Student: The target is the addiction module toxin RelE from Verrucomicrobiota: MPLFTELITGLVDDTAYAEFQKELLRNPKKGNVIPHSGGLRKIRMRLPGRGKSGGARVIYLHLEERVIIVFFYVYTKAKSEDLSPDQLKRLRAAAAVIKQEFKL

The starting binder is this nanobody, numbered sequentially along its chain: DVQLQESGGGLVQAGGSLRLSCAASGSLSDFNIVGWWRQAPGKEREFVARIFLGSSDRLADSVKGRFTISIDSAENTLALQMNRLKPEDTAVYYCFAGKYMLYWGQGTQVTVSS

Folding the sequences together gives this model.
Amino acid sequence: MPLFTELITGLVDDTAYAEFQKELLRNPKKGNVIPHSGGLRKIRMRLPGRGKSGGARVIYLHLEERVIIVFFYVYTKAKSEDLSPDQLKRLRAAAAVIKQEFKL
Amino acid sequence: DVQLQESGGGLVQAGGSLRLSCAASGSLSDFNIVGWWRQAPGKEREFVARIFLGSSDRLADSVKGRFTISIDSAENTLALQMNRLKPEDTAVYYCFAGKYMLYWGQGTQVTVSS
């Protein structure tokens, strides 16, 4: 998603982002499923110069039948531990559109 | 690392036409899906059109019969032909392409004046 691309390029360089993508592709189901999200997953991404508690959370969808990972959002834990109800509603709606339009 | 670049946006009168193009840093034949989304001011992003390569296209109901999505193999570009444009088509239009990961362009502005 364009917002995700803007956010992620502000957090890590291209090399770190590419390594994260490769690790996720090896195990697309590594992130935990977010309840009531329509299948969105949350996974921690390490940030350069931050400790374990300073990492980012990446929200993504694994379209298994298409073998595609869609990145939706990224945020740091410093501001919030969980997505707001409004953020989750918007992400769930976006995920539903992606799933519908990417079906066979 | 995939980069997508949209072009062809601009200002057009209602009833007019525009053709958007999207170039990828690699061959479009390397992707399983390509398409277009848009976001109007103060609205959520919405689907416009997509192609599954080796399969069929699909367009949003709001643009069926007015828009056509295609791949120009000779130019290696994804195109969106937009006809009979309406003021409600005013938005930033984003190209997307996917293989293993879904990638997005920076967007191109389309403004339809009444």

How does it sit?

Tutor: Structures and binding outcomes here are all computed predictions, not measurements. In CDR3, Y100 and L102 form backbone hydrogen bonds with I69 on a target strand, while M101 lies against Q21, L25, I69 and F71. The binder's I33, F52, F96 and L102 surround F102 on a target helix. On that same helix, E101 forms a salt bridge with the binder's R58.

Student: Does K99R+Y100V, in CDR3, hurt or help binding?

Tutor: It hurts predicted binding badly. K99 has no steady contact, while Y100 touches the target's L25 and V67. The variant finds no reliable pose, so neither substitution can be singled out.

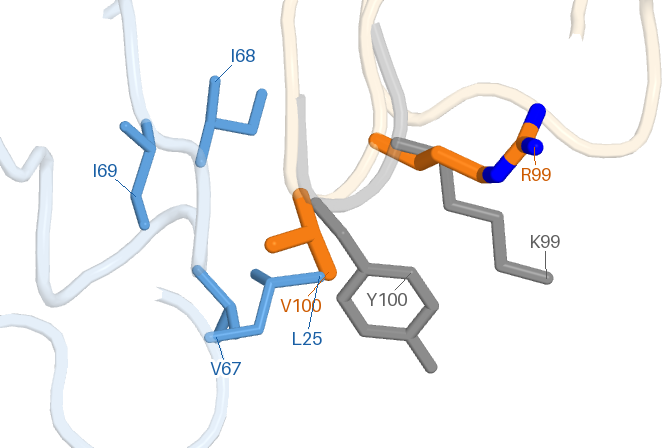
K99R+Y100V overlaid on the earlier pose near L25 and V67 to I69, with old side chains gray, new ones orange and target residues blue. Throughout, dashed lines are the polar contacts of just the one model drawn; a bond that most other predictions lack is treated as absent in the text.

Student: How does N32R+M101I alter recognition?

Tutor: Predicted recognition improves greatly. In CDR1, N32 only grazes the target's R66, whereas the longer arginine hydrogen-bonds to the backbone of R66 and V67. I101 keeps Q21, L25 and F71 but loses I69. The pose shifts, adding hydrogen bonds from the binder's R50 to the K103 backbone and from Y103 to Q21. Either substitution could be responsible, and both carry forward in the best design so far.

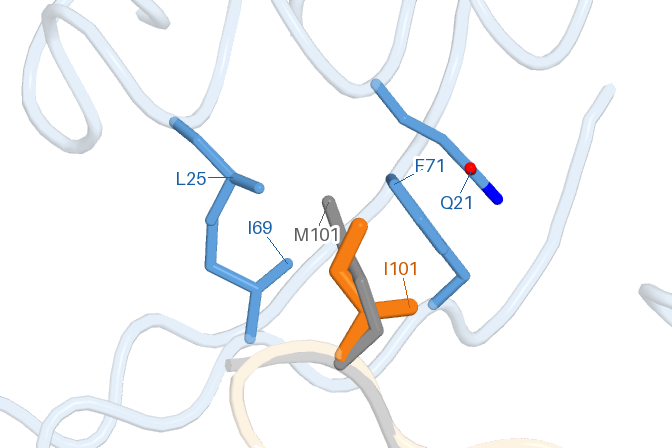
M101I beside the target's Q21, L25, I69 and F71.

Student: Can I order Y100V+I101F without worrying about losing binding?

Tutor: No, binding likely drops sharply. V100 keeps the backbone bond and trades the target's V67 for side-chain contact with L25 and I69, while F101 adds I69. The ring may fit less well than isoleucine, but the contacts don't explain the loss.

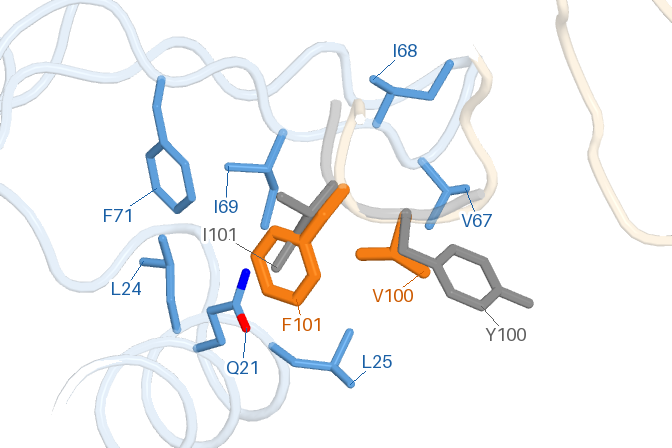
Y100V+I101F among the target's Q21, L25, V67, I69 and F71.

Student: Would you keep the R32I+I33L variant in CDR1 or drop it?

Tutor: Drop it; predicted binding suffers heavily, with no dependable pose. Isoleucine's side chain cannot make R32's hydrogen bonds, and leucine reshapes a residue resting on the target's I68 and F102.

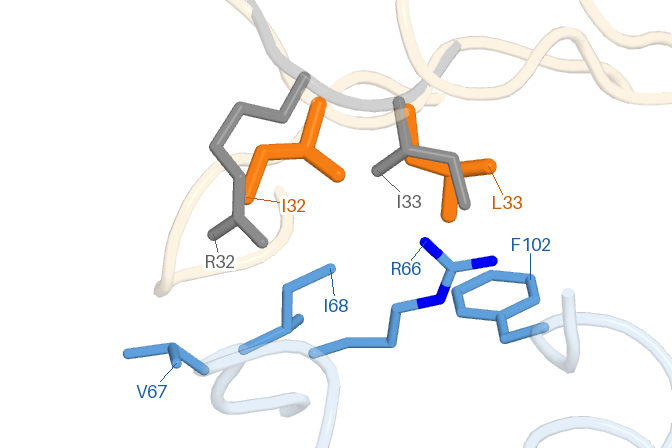
R32I+I33L overlaid on the earlier pose near R66, V67, I68 and F102.

Student: Should R50S+R58Y, in CDR2, be avoided?

Tutor: Yes, modelled binding drops steeply and no clear pose emerges. R50 hydrogen-bonds to the backbone of the target's E101 and K103, and R58 pairs with E101's negative charge. Removing both positive charges plausibly unmoors this side.

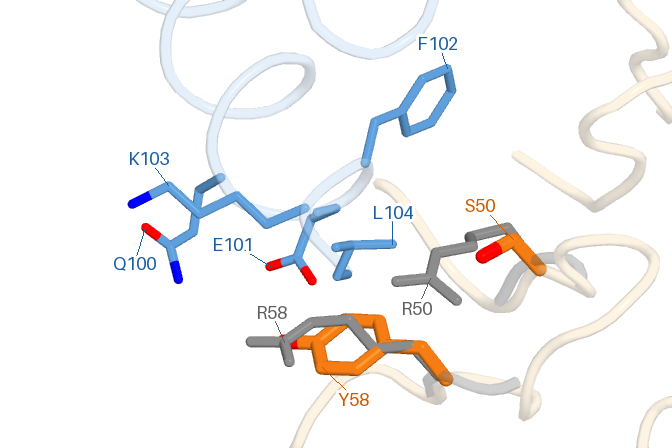
R50S+R58Y overlaid on the earlier pose near E101, F102 and K103.

Student: Does K99G+Y100S hurt or help?

Tutor: It is predicted to hurt a great deal. Position 99 skims the target either way. S100 retains the backbone bond to I69 but loses contact with V67. Less nonpolar surface or a floppier loop might outweigh the contacts gained by F52 with L104 and I101 with I69.

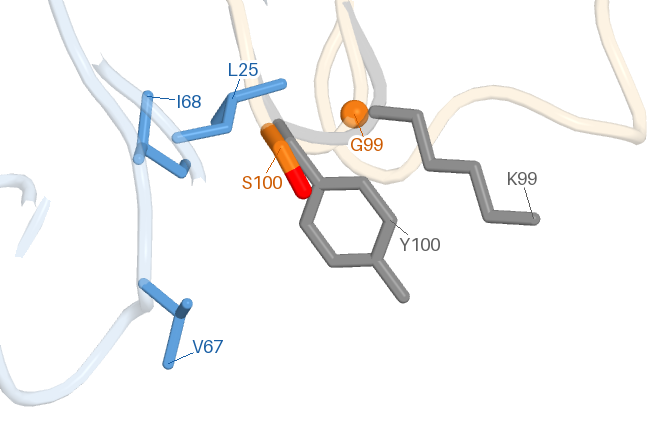
K99G+Y100S near the target's L25, V67 and I68.

Student: What does R32W+Y103Q do to recognition?

Tutor: Computed recognition worsens markedly, leaving no trustworthy pose. R32 bonds to the target's backbone, and Y103 in CDR3 to Q21. Both replacements can donate hydrogen bonds, but perhaps not with the same reach and geometry.

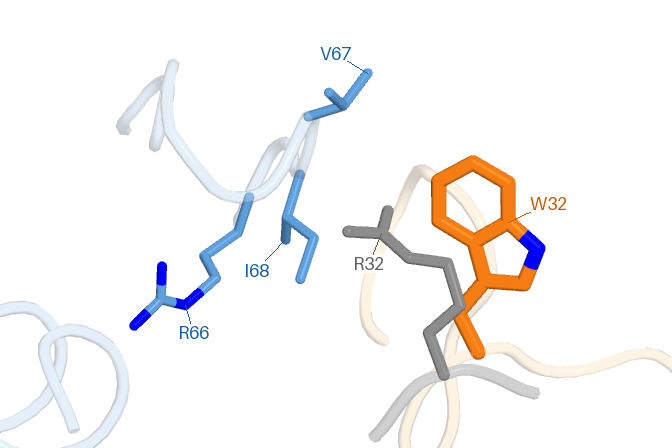
R32W beside the target's R66, V67 and I68.

Student: Is F52Q+Y100V safe to order?

Tutor: No, expect much weaker binding. In CDR2, F52 presses against the target's R66 and F102, which glutamine only brushes, and R50 loses its bond to K103. V100 touches more residues than tyrosine does, so suspicion leans toward the missing F52 ring.

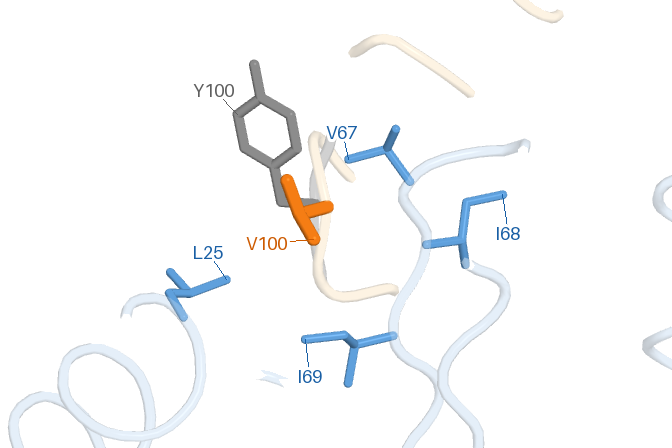
Y100V against the target's L25, V67, I68 and I69.

Student: Keep or drop R58N+I101W?

Tutor: Drop it; predicted binding is far poorer, without a settled pose. Asparagine cannot form the salt bridge to the target's E101, and tryptophan may be too bulky between Q21, L25 and F71.

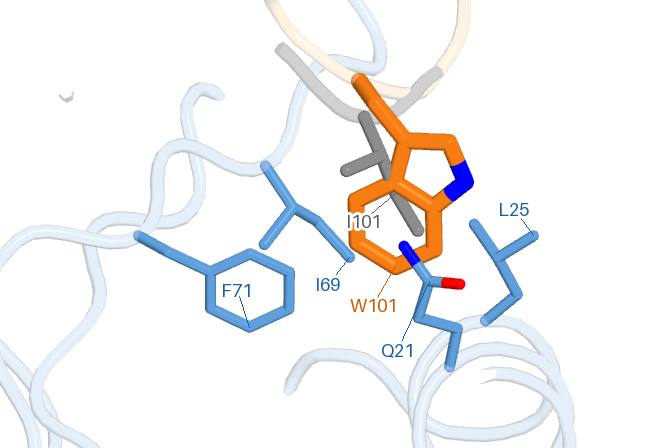
I101W beside the target's Q21, L25, I69 and F71.

Student: Should I avoid F52Q+Y100N?

Tutor: Yes, computed binding falls a long way. Q52 loses the target's F102, and N100 swaps V67 for L25 while keeping its backbone bond. Hydrogen bonds from R32 to V67, R50 to K103 and Y103 to Q21 vanish, suggesting a wider loosening.

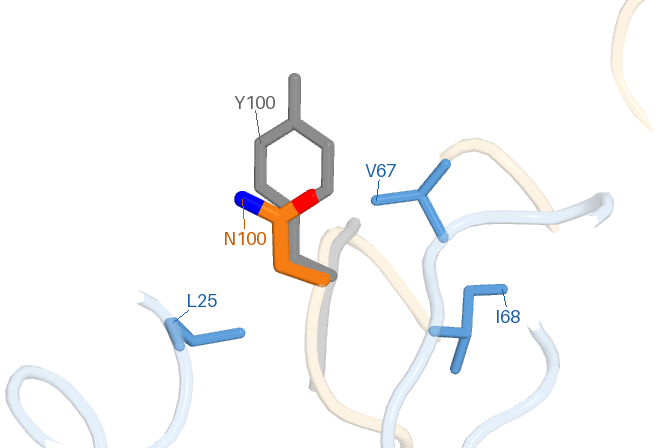
Y100N near the target's L25, V67 and I68.

Student: Does Y100K+L102R help or hurt?

Tutor: It hurts severely in the prediction, and no firm pose remains. Y100 and L102 pair with the target strand, with L102 touching V70 and F102. Two positive charges probably suit that greasy surface poorly.

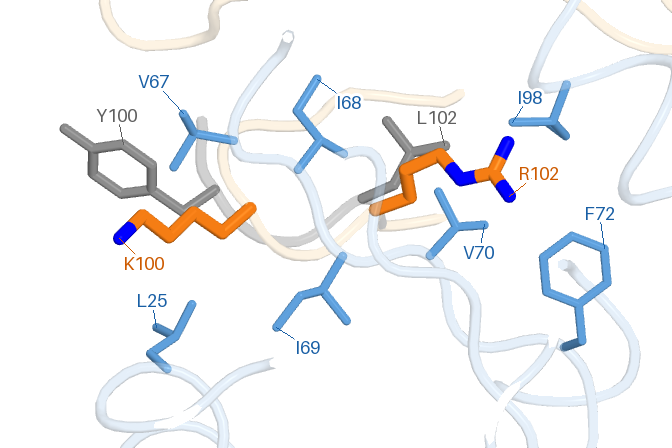
Y100K+L102R overlaid on the earlier pose near L25, V67 to V70 and I98.

Student: How does R32D+I101V change recognition?

Tutor: Modelled recognition becomes much worse, with no convincing pose. Aspartate cannot donate arginine's hydrogen bonds to backbone oxygens, and valine offers less surface to the target's Q21, L25 and F71.

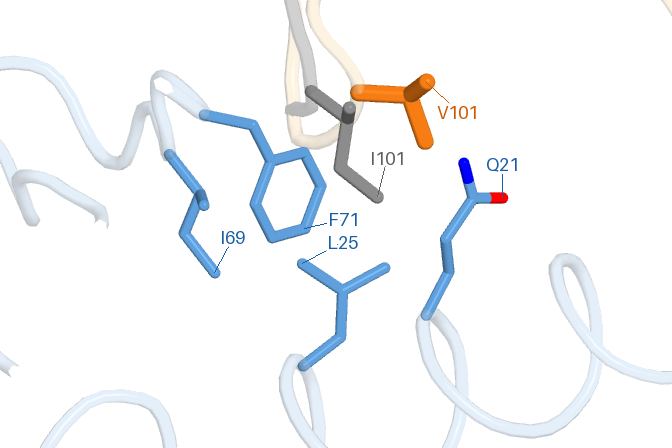
I101V overlaid on the earlier pose near Q21, L25, I69 and F71.

Student: Can I order F52L+Y100E without risking binding?

Tutor: No, binding likely drops, though less steeply. L52 keeps the target's R66 but trades F102 for L104. E100 keeps the backbone bond but moves from V67 to L25, a poor partner for a charge. R32 gains contact with I68, while Y103 loses its bond to Q21.

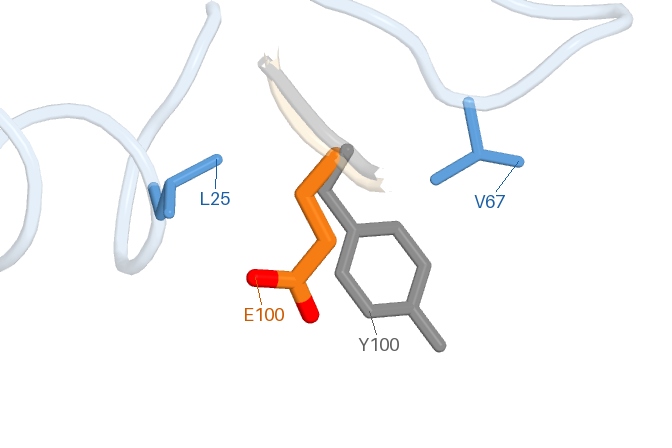
Y100E near the target's L25 and V67.

Student: Would you keep F96Q+Y100V, both in CDR3?

Tutor: Keep it; predicted binding improves, making this the best design so far. V100 holds the backbone bond and nestles against the target's L25, V67 and I69, and its branched shape suits a strand. Q96 largely gives up F96's contact with F102. The binder's W37 and R50 gain packing against E101, and E44 against V97, while R50 loses both backbone bonds and R45 leaves M1. Y100V also appears in variants that fare badly, so the credit stays with the pair.

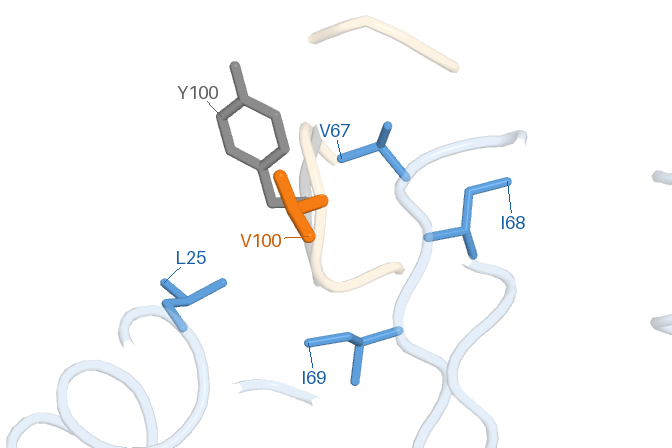
Y100V among the target's L25, V67, I68 and I69.

Student: Should R58F+L102V be avoided?

Tutor: Yes, predicted binding plunges and the pose is uncertain. Phenylalanine removes R58's salt bridge to the target's E101, and the shorter valine may not span I68, V70 and F102 as leucine does.

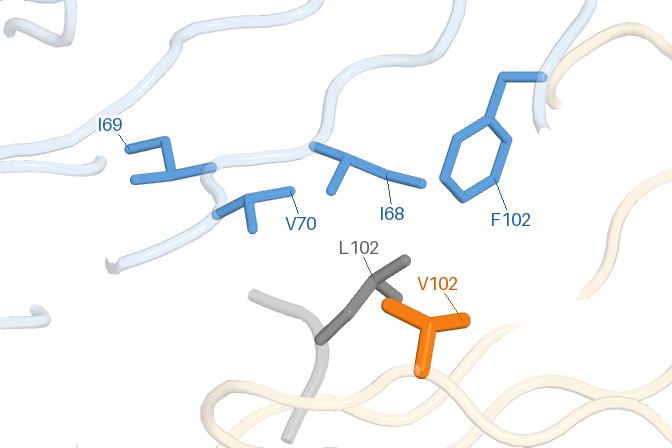
L102V beside the target's I68, I69, V70 and F102.

Student: Does I33D+K99M hurt or help?

Tutor: It greatly hurts modelled binding, with no reliable pose. Aspartate puts a charge where I33 meets the target's nonpolar I68 and F102. That seems the likelier cause, since K99 hardly reaches V67, but it is not isolated.

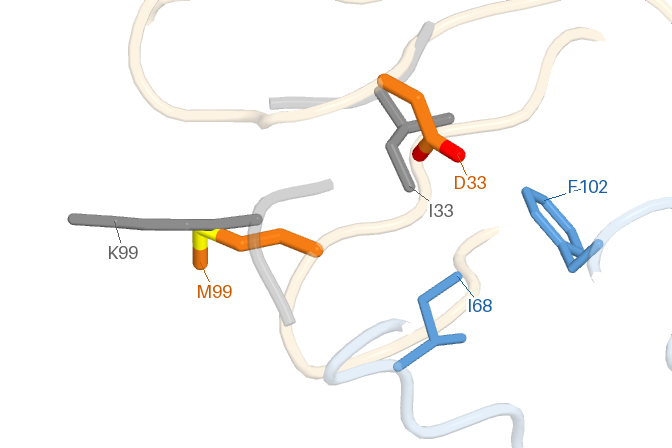
I33D+K99M overlaid on the earlier pose near I68 and F102.

Student: How does K99R+I101M affect recognition?

Tutor: Predicted recognition worsens sharply, and no pose is secure. I101 now touches the target's Q21, L25, I69 and F71, but so does methionine in the starting design. K99 makes little contact, so the contacts leave this unexplained.

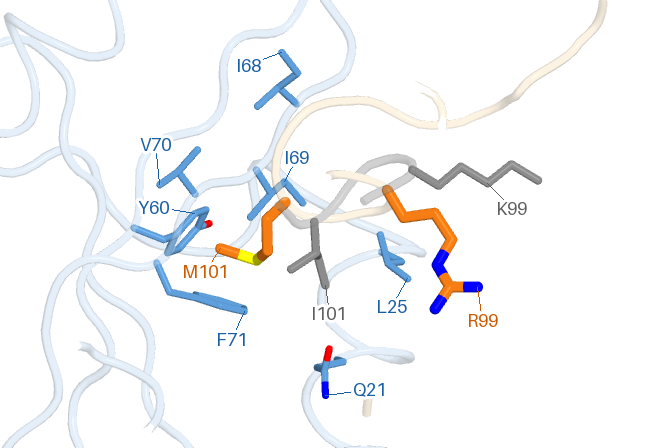
K99R+I101M overlaid on the earlier pose near Q21, L25, I69 and F71.

Student: Which design is best overall?

Tutor: The one carrying N32R+F96Q+Y100V+M101I. It has a confidently modelled interface and is predicted to bind far better than the start: DVQLQESGGGLVQAGGSLRLSCAASGSLSDFRIVGWWRQAPGKEREFVARIFLGSSDRLADSVKGRFTISIDSAENTLALQMNRLKPEDTAVYYCQAGKVILYWGQGTQVTVSS

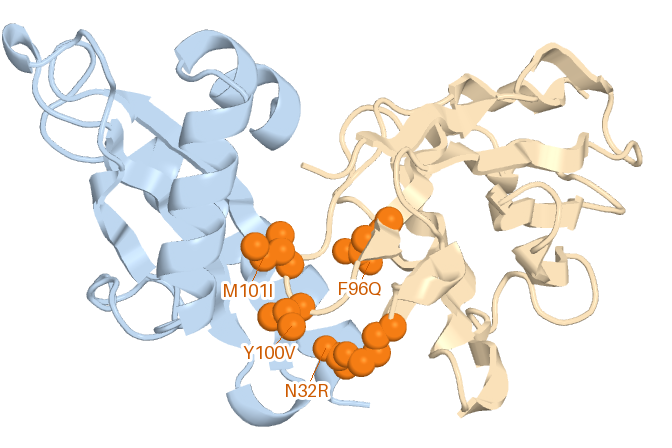
The final complex, with the target pale blue, the binder pale orange and side chains that differ from the start as orange spheres.

Student: What does this target want from a binder?

Tutor: The predictions favor a CDR3 that pairs with the backbone of the target's I69 through positions 100 and 102, carrying nonpolar side chains: valine at 100 (alongside Q96), isoleucine at 101 and leucine at 102. They favor R32 reaching the backbone of R66 and V67, Y103 bonding to Q21, I33 and F52 covering F102, and R50 and R58 pairing with E101.

They disfavor removing those arginines, putting polar or charged side chains at 33, 52, 100 or 102, and placing aromatic rings at 101. Every variant that replaces K99 also fares badly, despite its scant contact. Since all substitutions come in pairs, each single-position preference remains an inference.